# Reading an antibody interface on DNA topoisomerase IV

The target is DNA topoisomerase IV from Hyphomicrobiales, possibly just one domain of it: MTALVTESRFDNPDRAYNAIIDAHRDLDDAASAYFNAKLVLILANHIGDQTVLEQALQLAASDSE

The starting binder is an antibody Fv, with a heavy chain (HC) and a light chain (LC): VH: QVQLVQSGAEVKKPGSSVKVSCKASGGTISRSIVSWVRQAPGQGLEWMGWIFQVLGIINYAQKFQGRVIITADESSNTAYMELNSLKSEDTAVYYCAKQEESTSLLGGVLQGLRLEIWGQGTMVTVSS VL: DIVLTQTPLSLPVSLGDQASISCRSSQSLSNILGKNDFHWYLQKPGQSPKLLIYKVSNRYSGVPDRFSGSGSGTDFTLKISRVEAEDLGVYFCSQVDYTPTITFGAGTKLELK

Predicted starting complex, target first:
């Protein structure tokens, strides 16, 4: 059974974070919402694992950790 | 194959509202972008807005912001476009249109927005 | 706002002629991660519009190979190598930006002489 990994998997997580921020720089709220929806679907498809996707969704929806 | 069937022609007075329906068969209304486009008699096409219900996203053309309300009801597999404060220049045929659904997660998203399937159109006449 | 200018607005032809329709964008069609999409639609008399060519040059399902699209930047062209009766109607170019929003050209009416 594959599990969602929450430990860091990037050698330089700040670079990954900044790439995502930079991609949003010129987007208004409507464009940003659509861009994020597309990005989520692209990444979910790359993961290709229903159990991991559901664990990620549950974590994203959680108010407590 | 997906088909879009729209509600019938309407005659309205200035200042009133109209709500046009667009029912899908052979596919779903909620899992792709549904767009609304109008065409005044003898004129070109004008995009009004779209809804992507499953993602909770709605976008309106600036010209119609504040007058148009686009909604969808998954249970009835129907999208709606409501246009308020009607004027004579709102006389047009109103179309719904959508991208054909893909069986893959990314199908429509990677292909970009395009209007592959069109309803038959709904004539709305605004006259005093 | 992006404006699409189609030329000509009316194109009289005889059956069997080659036809060429131009669409010019007021801005180069690009966005943050790629280019804006460019499509062609055909509306036959009394019918809803139909998608003809998507992403500049790709024929939609069922579209005969006598139709071809080309162009980049601001200048786009639709060609019909041999016009048939079912090709008559109004051709609209369109662009889709990153938001996305859709803009249409004013249309080119392909009609018999």
């Amino acid at each position: 059974m594959t599990a969602l990994v929450t430990e860091s998997r990037f050698d330089n997580p700040d670079r990954a974070y900044n790439a995502i921020i930079d991609a949003h720089r010129d987007l208004d709220d409507a464009a940003s919402a659509y861009f994020n929806a597309k990005l989520v679907l692209i990444l979910a498809n790359h993961i290709g694992d229903q159990t991991v996707l559901e664990q990620a969704l549950q974590l994203a929806a959680s108010d407590s950790e | 194959q997906v088909q879009l069937v729209q509600s019938g022609a309407e005659v309205k007075k200035p200042g009133s509202s109209v709500k046009v329906s667009c029912k899908a068969s052979g596919g779903t209304i909620s899992r792709s972008i549904v767009s609304w486009v109008r065409q005044a008699p003898g004129q070109g096409l004008e995009w009004m807005g779209w809804i992507f219900q499953v993602l909770g996203i709605i976008n309106y053309a600036q010209k119609f912001q504040g007058r148009v309300i686009i909604t969808a009801d998954e249970s009835s597999n129907t999208a709606y476009m409501e246009l308020n404060s009607l004027k004579s220049e709102d006389t047009a045929v109103y179309y719904c249109a959508k991208q054909e659904e893909s069986t893959s997660l990314l199908g429509g998203v990677l292909q970009g927005l395009r209007l592959e399937i069109w309803g038959q159109g709904t004539m709305v006449t605004v006259s005093s | 706002d992006i404006v699409l200018t189609q030329t000509p607005l009316s194109l009289p032809v005889s059956l069997g002629d080659q036809a060429s329709i131009s669409c010019r964008s007021s801005q180069s069609l690009s966005n943050i991660l790629g280019k804006n999409d460019f499509h062609w639609y055909l509306q036959k008399p009394g019918q809803s519009p139909k998608l003809l060519i998507y992403k500049v040059s790709n024929r939609y399902s069922g579209v005969p190979d006598r139709f071809s699209g080309s162009g980049s930047g601001t200048d786009f062209t639709l060609k019909i190598s041999r016009v048939e009766a079912e090709d008559l109607g109004v051709y609209f170019c369109s662009q889709v930006d990153y938001t996305p929003t859709i803009t249409f050209g004013a249309g080119t009416k392909l009609e018999l002489k």

The site is a target loop, D26 to D28, and the helical stretch after it, out to N45. Numbering runs sequentially along each chain, and binder residues carry the prefix HC or LC. All structures and outcomes here are computed, not measured, and may be mistaken.

At the start, HC I33, W50, F52 and I57 gather around target Y34, along with LC P100. HC L55 rests on target A37, HC CDR3 covers target K38, L41, I42 and N45, and LC Y98 lies against target L27.

## The target loop and Y34

What happens if the first candidate changes S to A at HC position 102 and T to K at LC position 101, each in its chain's CDR3? The pair is predicted to strengthen binding, and both edits are carried forward. HC 102 makes no steady contact in either form. LC T101 makes none either, but the longer lysine just reaches target D28. Attraction between opposite charges may help, though the edits are not tested separately.

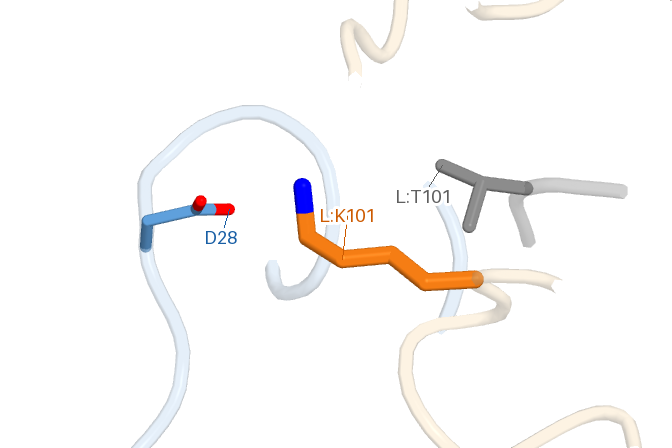
T to K at LC position 101 is shown near target D28, with the old side chain gray, the new one orange and target residues blue. These views use one predicted model apiece and draw its polar contacts as dashes; the description keeps to bonds found in a majority of the models.

How about I to P at HC position 58, in CDR2, with Y to W at LC position 98, in CDR3? This candidate ranks lower than the best design so far. HC I58 only grazes target A30, and LC Y98 leans on target L27; the edited antibody cannot be placed reliably. Proline may strain the backbone, or tryptophan may be too bulky.

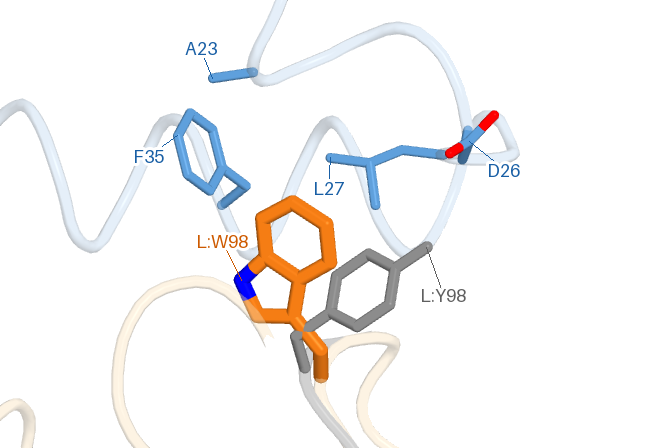
Y to W at LC position 98 is shown with target A23, D26, L27 and F35.

What follows from F to W at HC position 52, in CDR2, and L to G at LC position 33, in CDR1? Predicted binding is about the same, and neither edit is kept. Tryptophan sits against target Y34 as phenylalanine does, although HC I57 loses that contact. LC 33 has no steady partner either way. The larger ring seems tolerated, with no evident benefit.

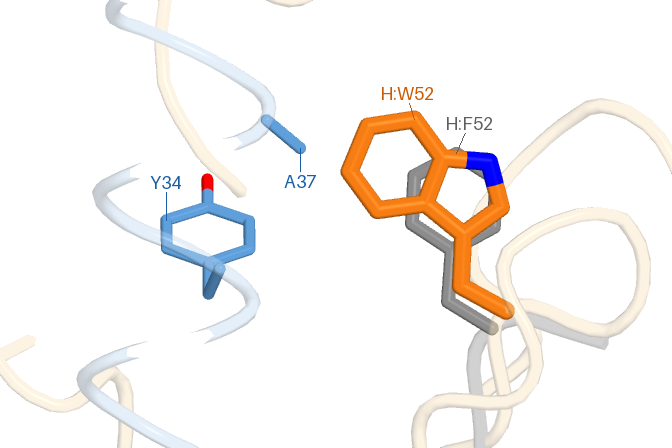
F to W at HC position 52 is shown with target Y34 and A37.

Suppose we change F to L at HC position 52 and I to W at HC position 58: what then? The edits are expected to reduce affinity. Leucine gives up the contact with target Y34, suggesting that a greasy side chain without a ring is not enough. Tryptophan still only brushes target A30, and HC I57 comes away from that alanine.

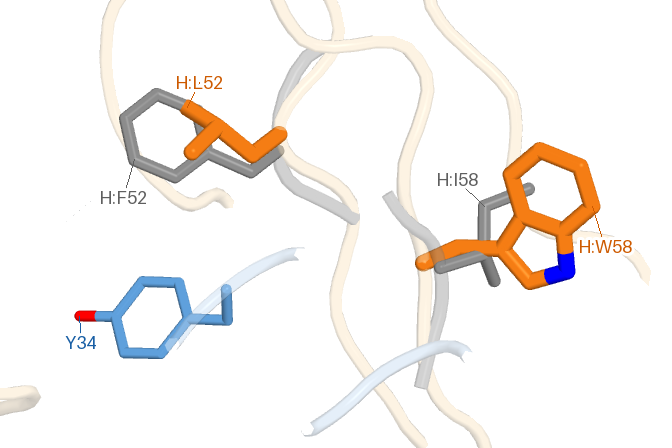
F to L at HC position 52 and I to W at HC position 58 are shown with target Y34.

And F to N at HC position 52, with Y to G at LC position 98? The candidate comes out behind in the prediction, with no dependable binding geometry. The edits remove the rings that meet target Y34 and L27, respectively, and either loss of packing surface could be responsible.

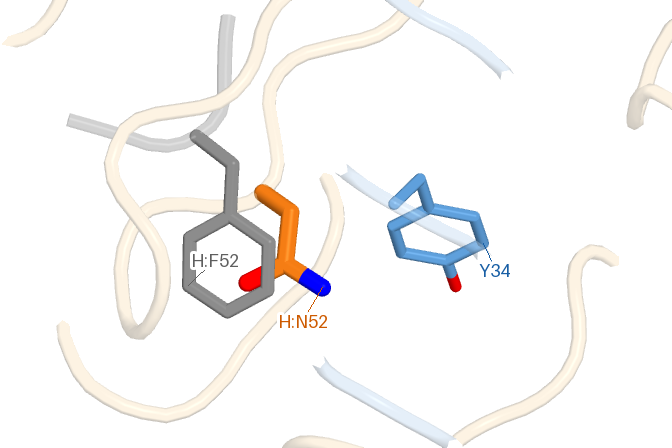
F to N at HC position 52 is shown with target Y34.

## Along the helix and its approach

What do L to G at HC position 106 and T to D at LC position 99, both CDR3 edits, do? They are predicted to weaken binding, and the complex becomes uncertain. Glycine has no side chain to replace leucine against target I42 and N45. Aspartate, replacing a threonine that touches target A31, could bring a negative charge too near target D28.

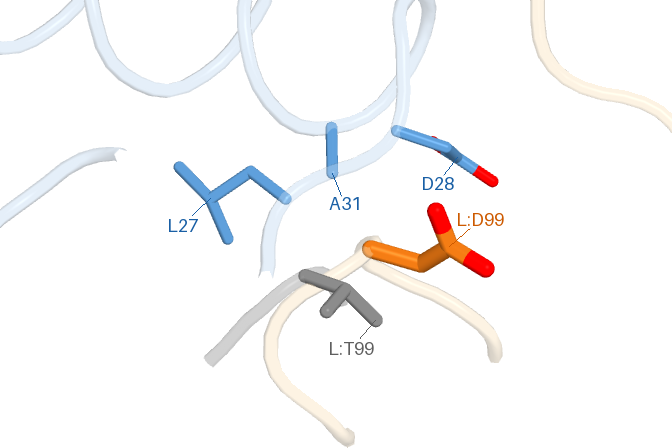
T to D at LC position 99 is shown with target L27, D28 and A31.

Where does I to N at HC position 57, in CDR2, lead when paired with K to T at LC position 101? It ranks lower, and no trustworthy arrangement emerges. HC I57 spans target A30, A33 and Y34, a largely nonpolar patch that probably suits asparagine poorly. The other edit withdraws the positive charge near target D28, so the cause is shared or unresolved.

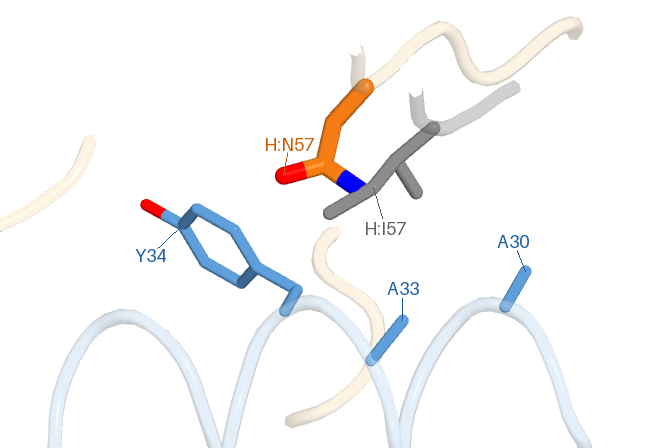
I to N at HC position 57 is shown with target A30, A33 and Y34.

What if F to N at HC position 52 comes with L to Y at LC position 33? This is predicted to diminish binding, again without a reliable placement. LC L33 has no steady contact to lose, whereas HC F52 rests on target Y34. Both candidates with asparagine here fall behind, which points toward the missing ring without isolating it.

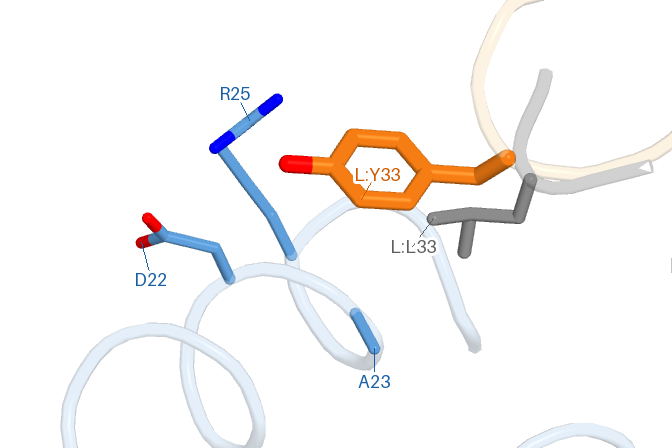
L to Y at LC position 33 is shown with target D22, A23 and R25.

How does the design fare with N to F at HC position 59, in CDR2, and T to F at LC position 99? It comes out behind in the prediction. HC 59 keeps target A30 and adds A31, while LC 99 trades target A31 for L27. These nonpolar pairings look reasonable, so the contacts do not explain the result.

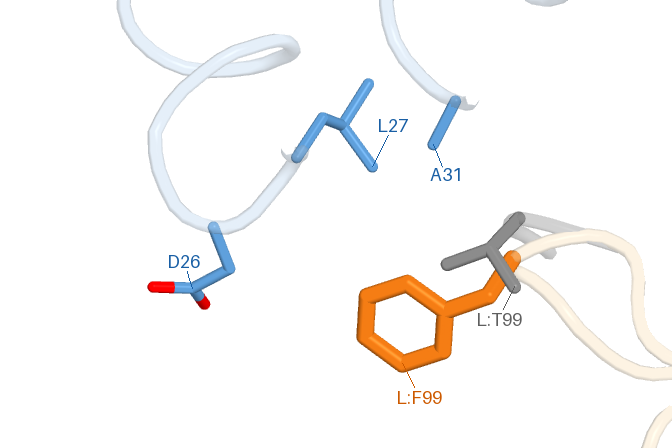
T to F at LC position 99 is shown with target D26, L27 and A31.

What about L to T at HC position 55, in CDR2, and T to Y at LC position 99? The expected affinity drops sharply, and the antibody's position is left in doubt. Threonine offers target A37 less nonpolar surface than leucine does, and tyrosine may crowd the space beside target A31.

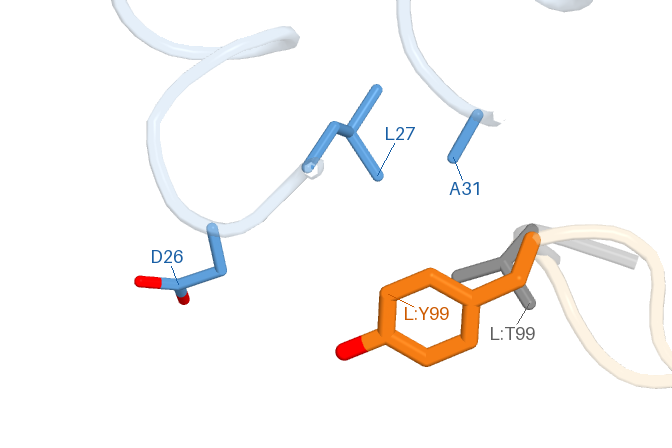
T to Y at LC position 99 is shown with target D26, L27 and A31.

## The CDR3 loops and their neighbors

What comes of T to N at LC position 99 and P to V at LC position 100, side by side in CDR3? They are predicted to boost binding, and both join the best design so far. Asparagine keeps target A31, settles against D28 and hydrogen-bonds to its backbone. Valine keeps proline's contact with target Y34 and adds A31. LC K101 now forms a salt bridge with target D28, although LC Y98 loosens from L27. A neutral amide and a freer backbone may together improve the fit.

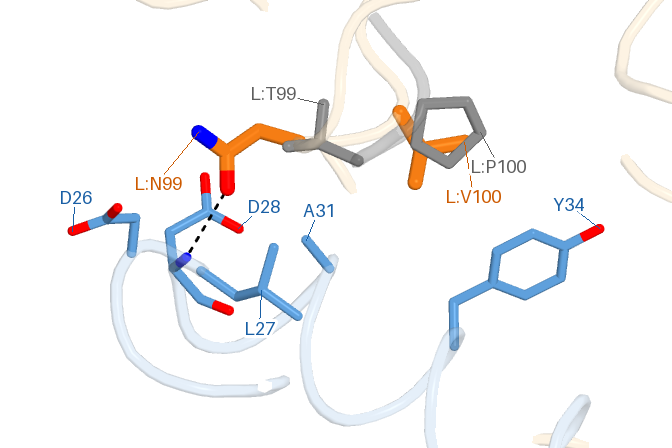
T to N at LC position 99 and P to V at LC position 100 are shown with target D26, L27, D28, A31 and Y34.

Now take I to P at HC position 33 (CDR1), I to F at HC position 57, V to L at HC position 109 (CDR3) and N to G at LC position 99: what is the result? The candidate ranks far lower, and the antibody shifts on the target. Proline scarcely reaches target Y34, phenylalanine trades A30 for A37, and leucine trades I42 for Y34. Glycine loses the hydrogen bond to target D28 and only skims Y34 and K38. HC L105 also leaves target A44 and N45. New packing by HC L110 on target I42 and LC Y98 on L27 apparently cannot compensate.

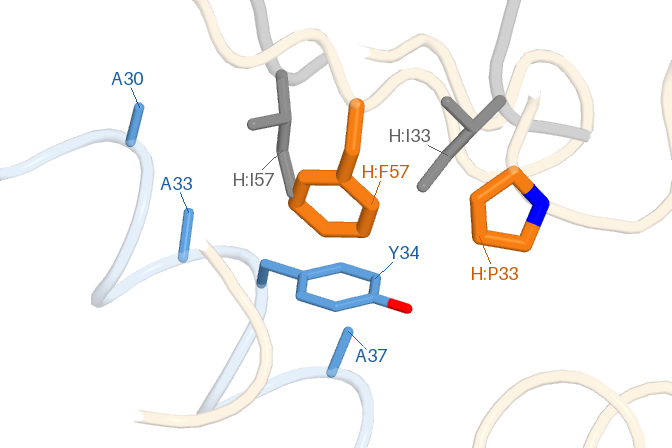
I to F at HC position 57 and I to P at HC position 33 are shown with target A30, A33, Y34 and A37.

What does tyrosine do, as F to Y at HC position 52 and I to Y at HC position 58? The pair is predicted to weaken binding greatly. HC 52 still meets target Y34 and HC 58 still grazes A30, but HC W50 loses Y34. The aromatic cluster may be disturbed, though this hardly accounts for so large a drop.

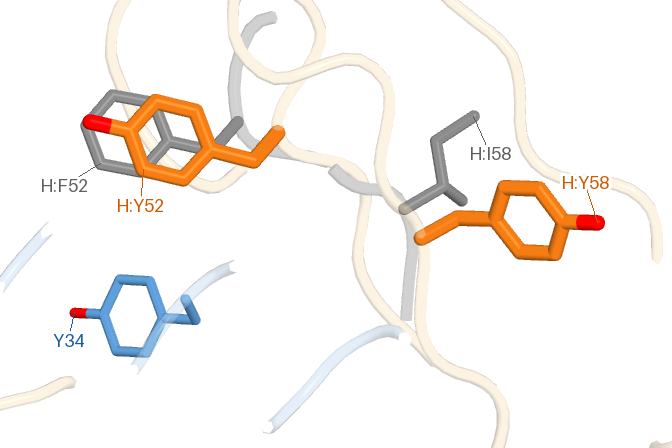
F to Y at HC position 52 and I to Y at HC position 58 are shown with target Y34.

What if HC CDR3 takes G to Q at position 107, L to G at position 115 and E to D at position 116, alongside Y to K at LC position 98? The set is expected to enhance affinity, and all of it is kept. None of these HC positions touches the target steadily, before or after. Where tyrosine only brushes target L27 and A31, lysine lies against L27, presumably using its hydrocarbon stem. HC L110 gains target I42 as HC V109 releases it, and HC L105 leaves A44 and N45. No single edit can take the credit.

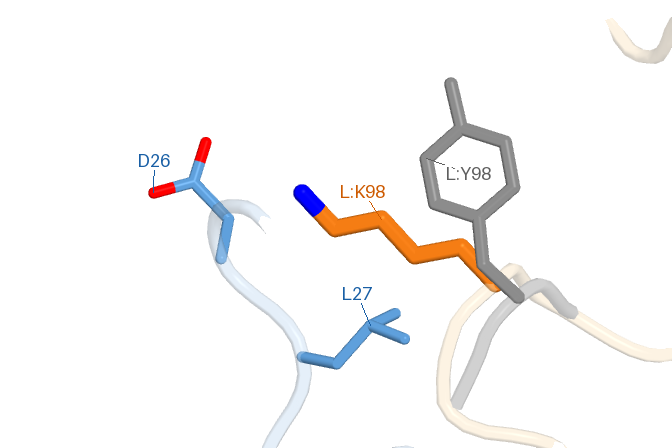
Y to K at LC position 98 is shown with target D26 and L27.

And what of I to G at HC position 58 with N to F at LC position 99? This comes out far behind in the prediction. Phenylalanine touches target D28 but loses the hydrogen bond and the contact with A31. Glycine stays marginally near target A30, yet HC L55 loses Y34 and A37, and HC I57 loses A30. HC I58 may therefore help hold CDR2 in shape.

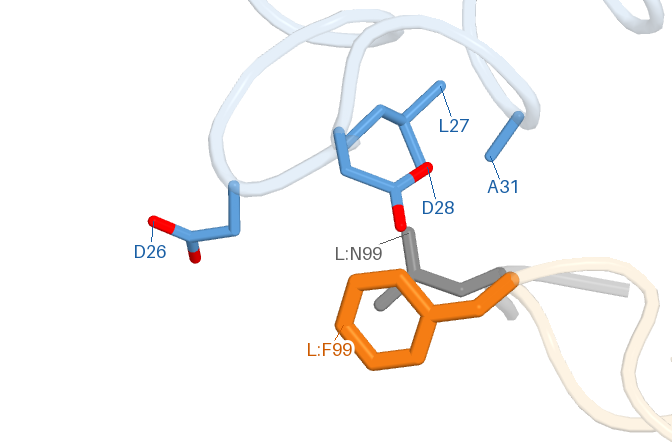
N to F at LC position 99 is shown with target D26, L27, D28 and A31.

## What the target asks of a binder

The best design overall carries HC A102, Q107, G115 and D116 with LC K98, N99, V100 and K101. It ranks far higher than the start, and its predicted interface is moderately confident: VH: QVQLVQSGAEVKKPGSSVKVSCKASGGTISRSIVSWVRQAPGQGLEWMGWIFQVLGIINYAQKFQGRVIITADESSNTAYMELNSLKSEDTAVYYCAKQEEATSLLQGVLQGLRGDIWGQGTMVTVSS VL: DIVLTQTPLSLPVSLGDQASISCRSSQSLSNILGKNDFHWYLQKPGQSPKLLIYKVSNRYSGVPDRFSGSGSGTDFTLKISRVEAEDLGVYFCSQVDKNVKITFGAGTKLELK

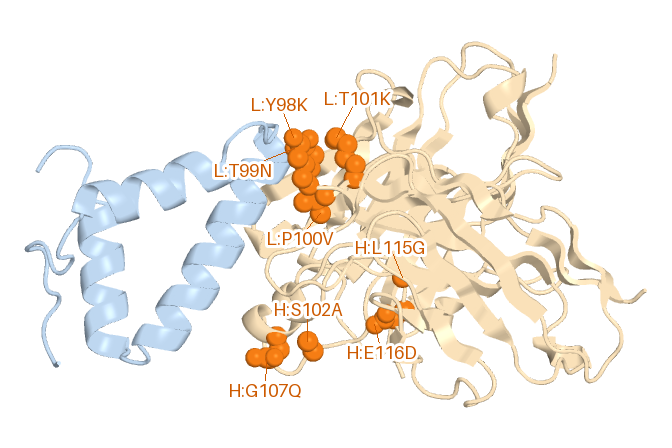
The final complex shows the target in pale blue, the binder in pale orange and side chains that differ from the start as orange spheres.

The predictions favor a nonpolar cradle for target Y34 and the nearby alanines: HC I33, W50, F52, L55 and I57, with LC V100. At HC 52, phenylalanine or tryptophan appears acceptable. Farther along the helix, they favor the aliphatic HC L105, L106, V109 and L110 across target K38 to N45.

At the target loop, they favor a small neutral amide at LC 99 for the backbone of D28, a positive charge at LC 101 for its side chain, and a long, slender residue at LC 98 against L27.

They disfavor aromatics, aspartate or glycine at LC 99, polar replacements at HC 52, 55 and 57, glycine at HC 106, and the replacements tried for HC I58. Since every candidate combines edits, each of these preferences remains an inference.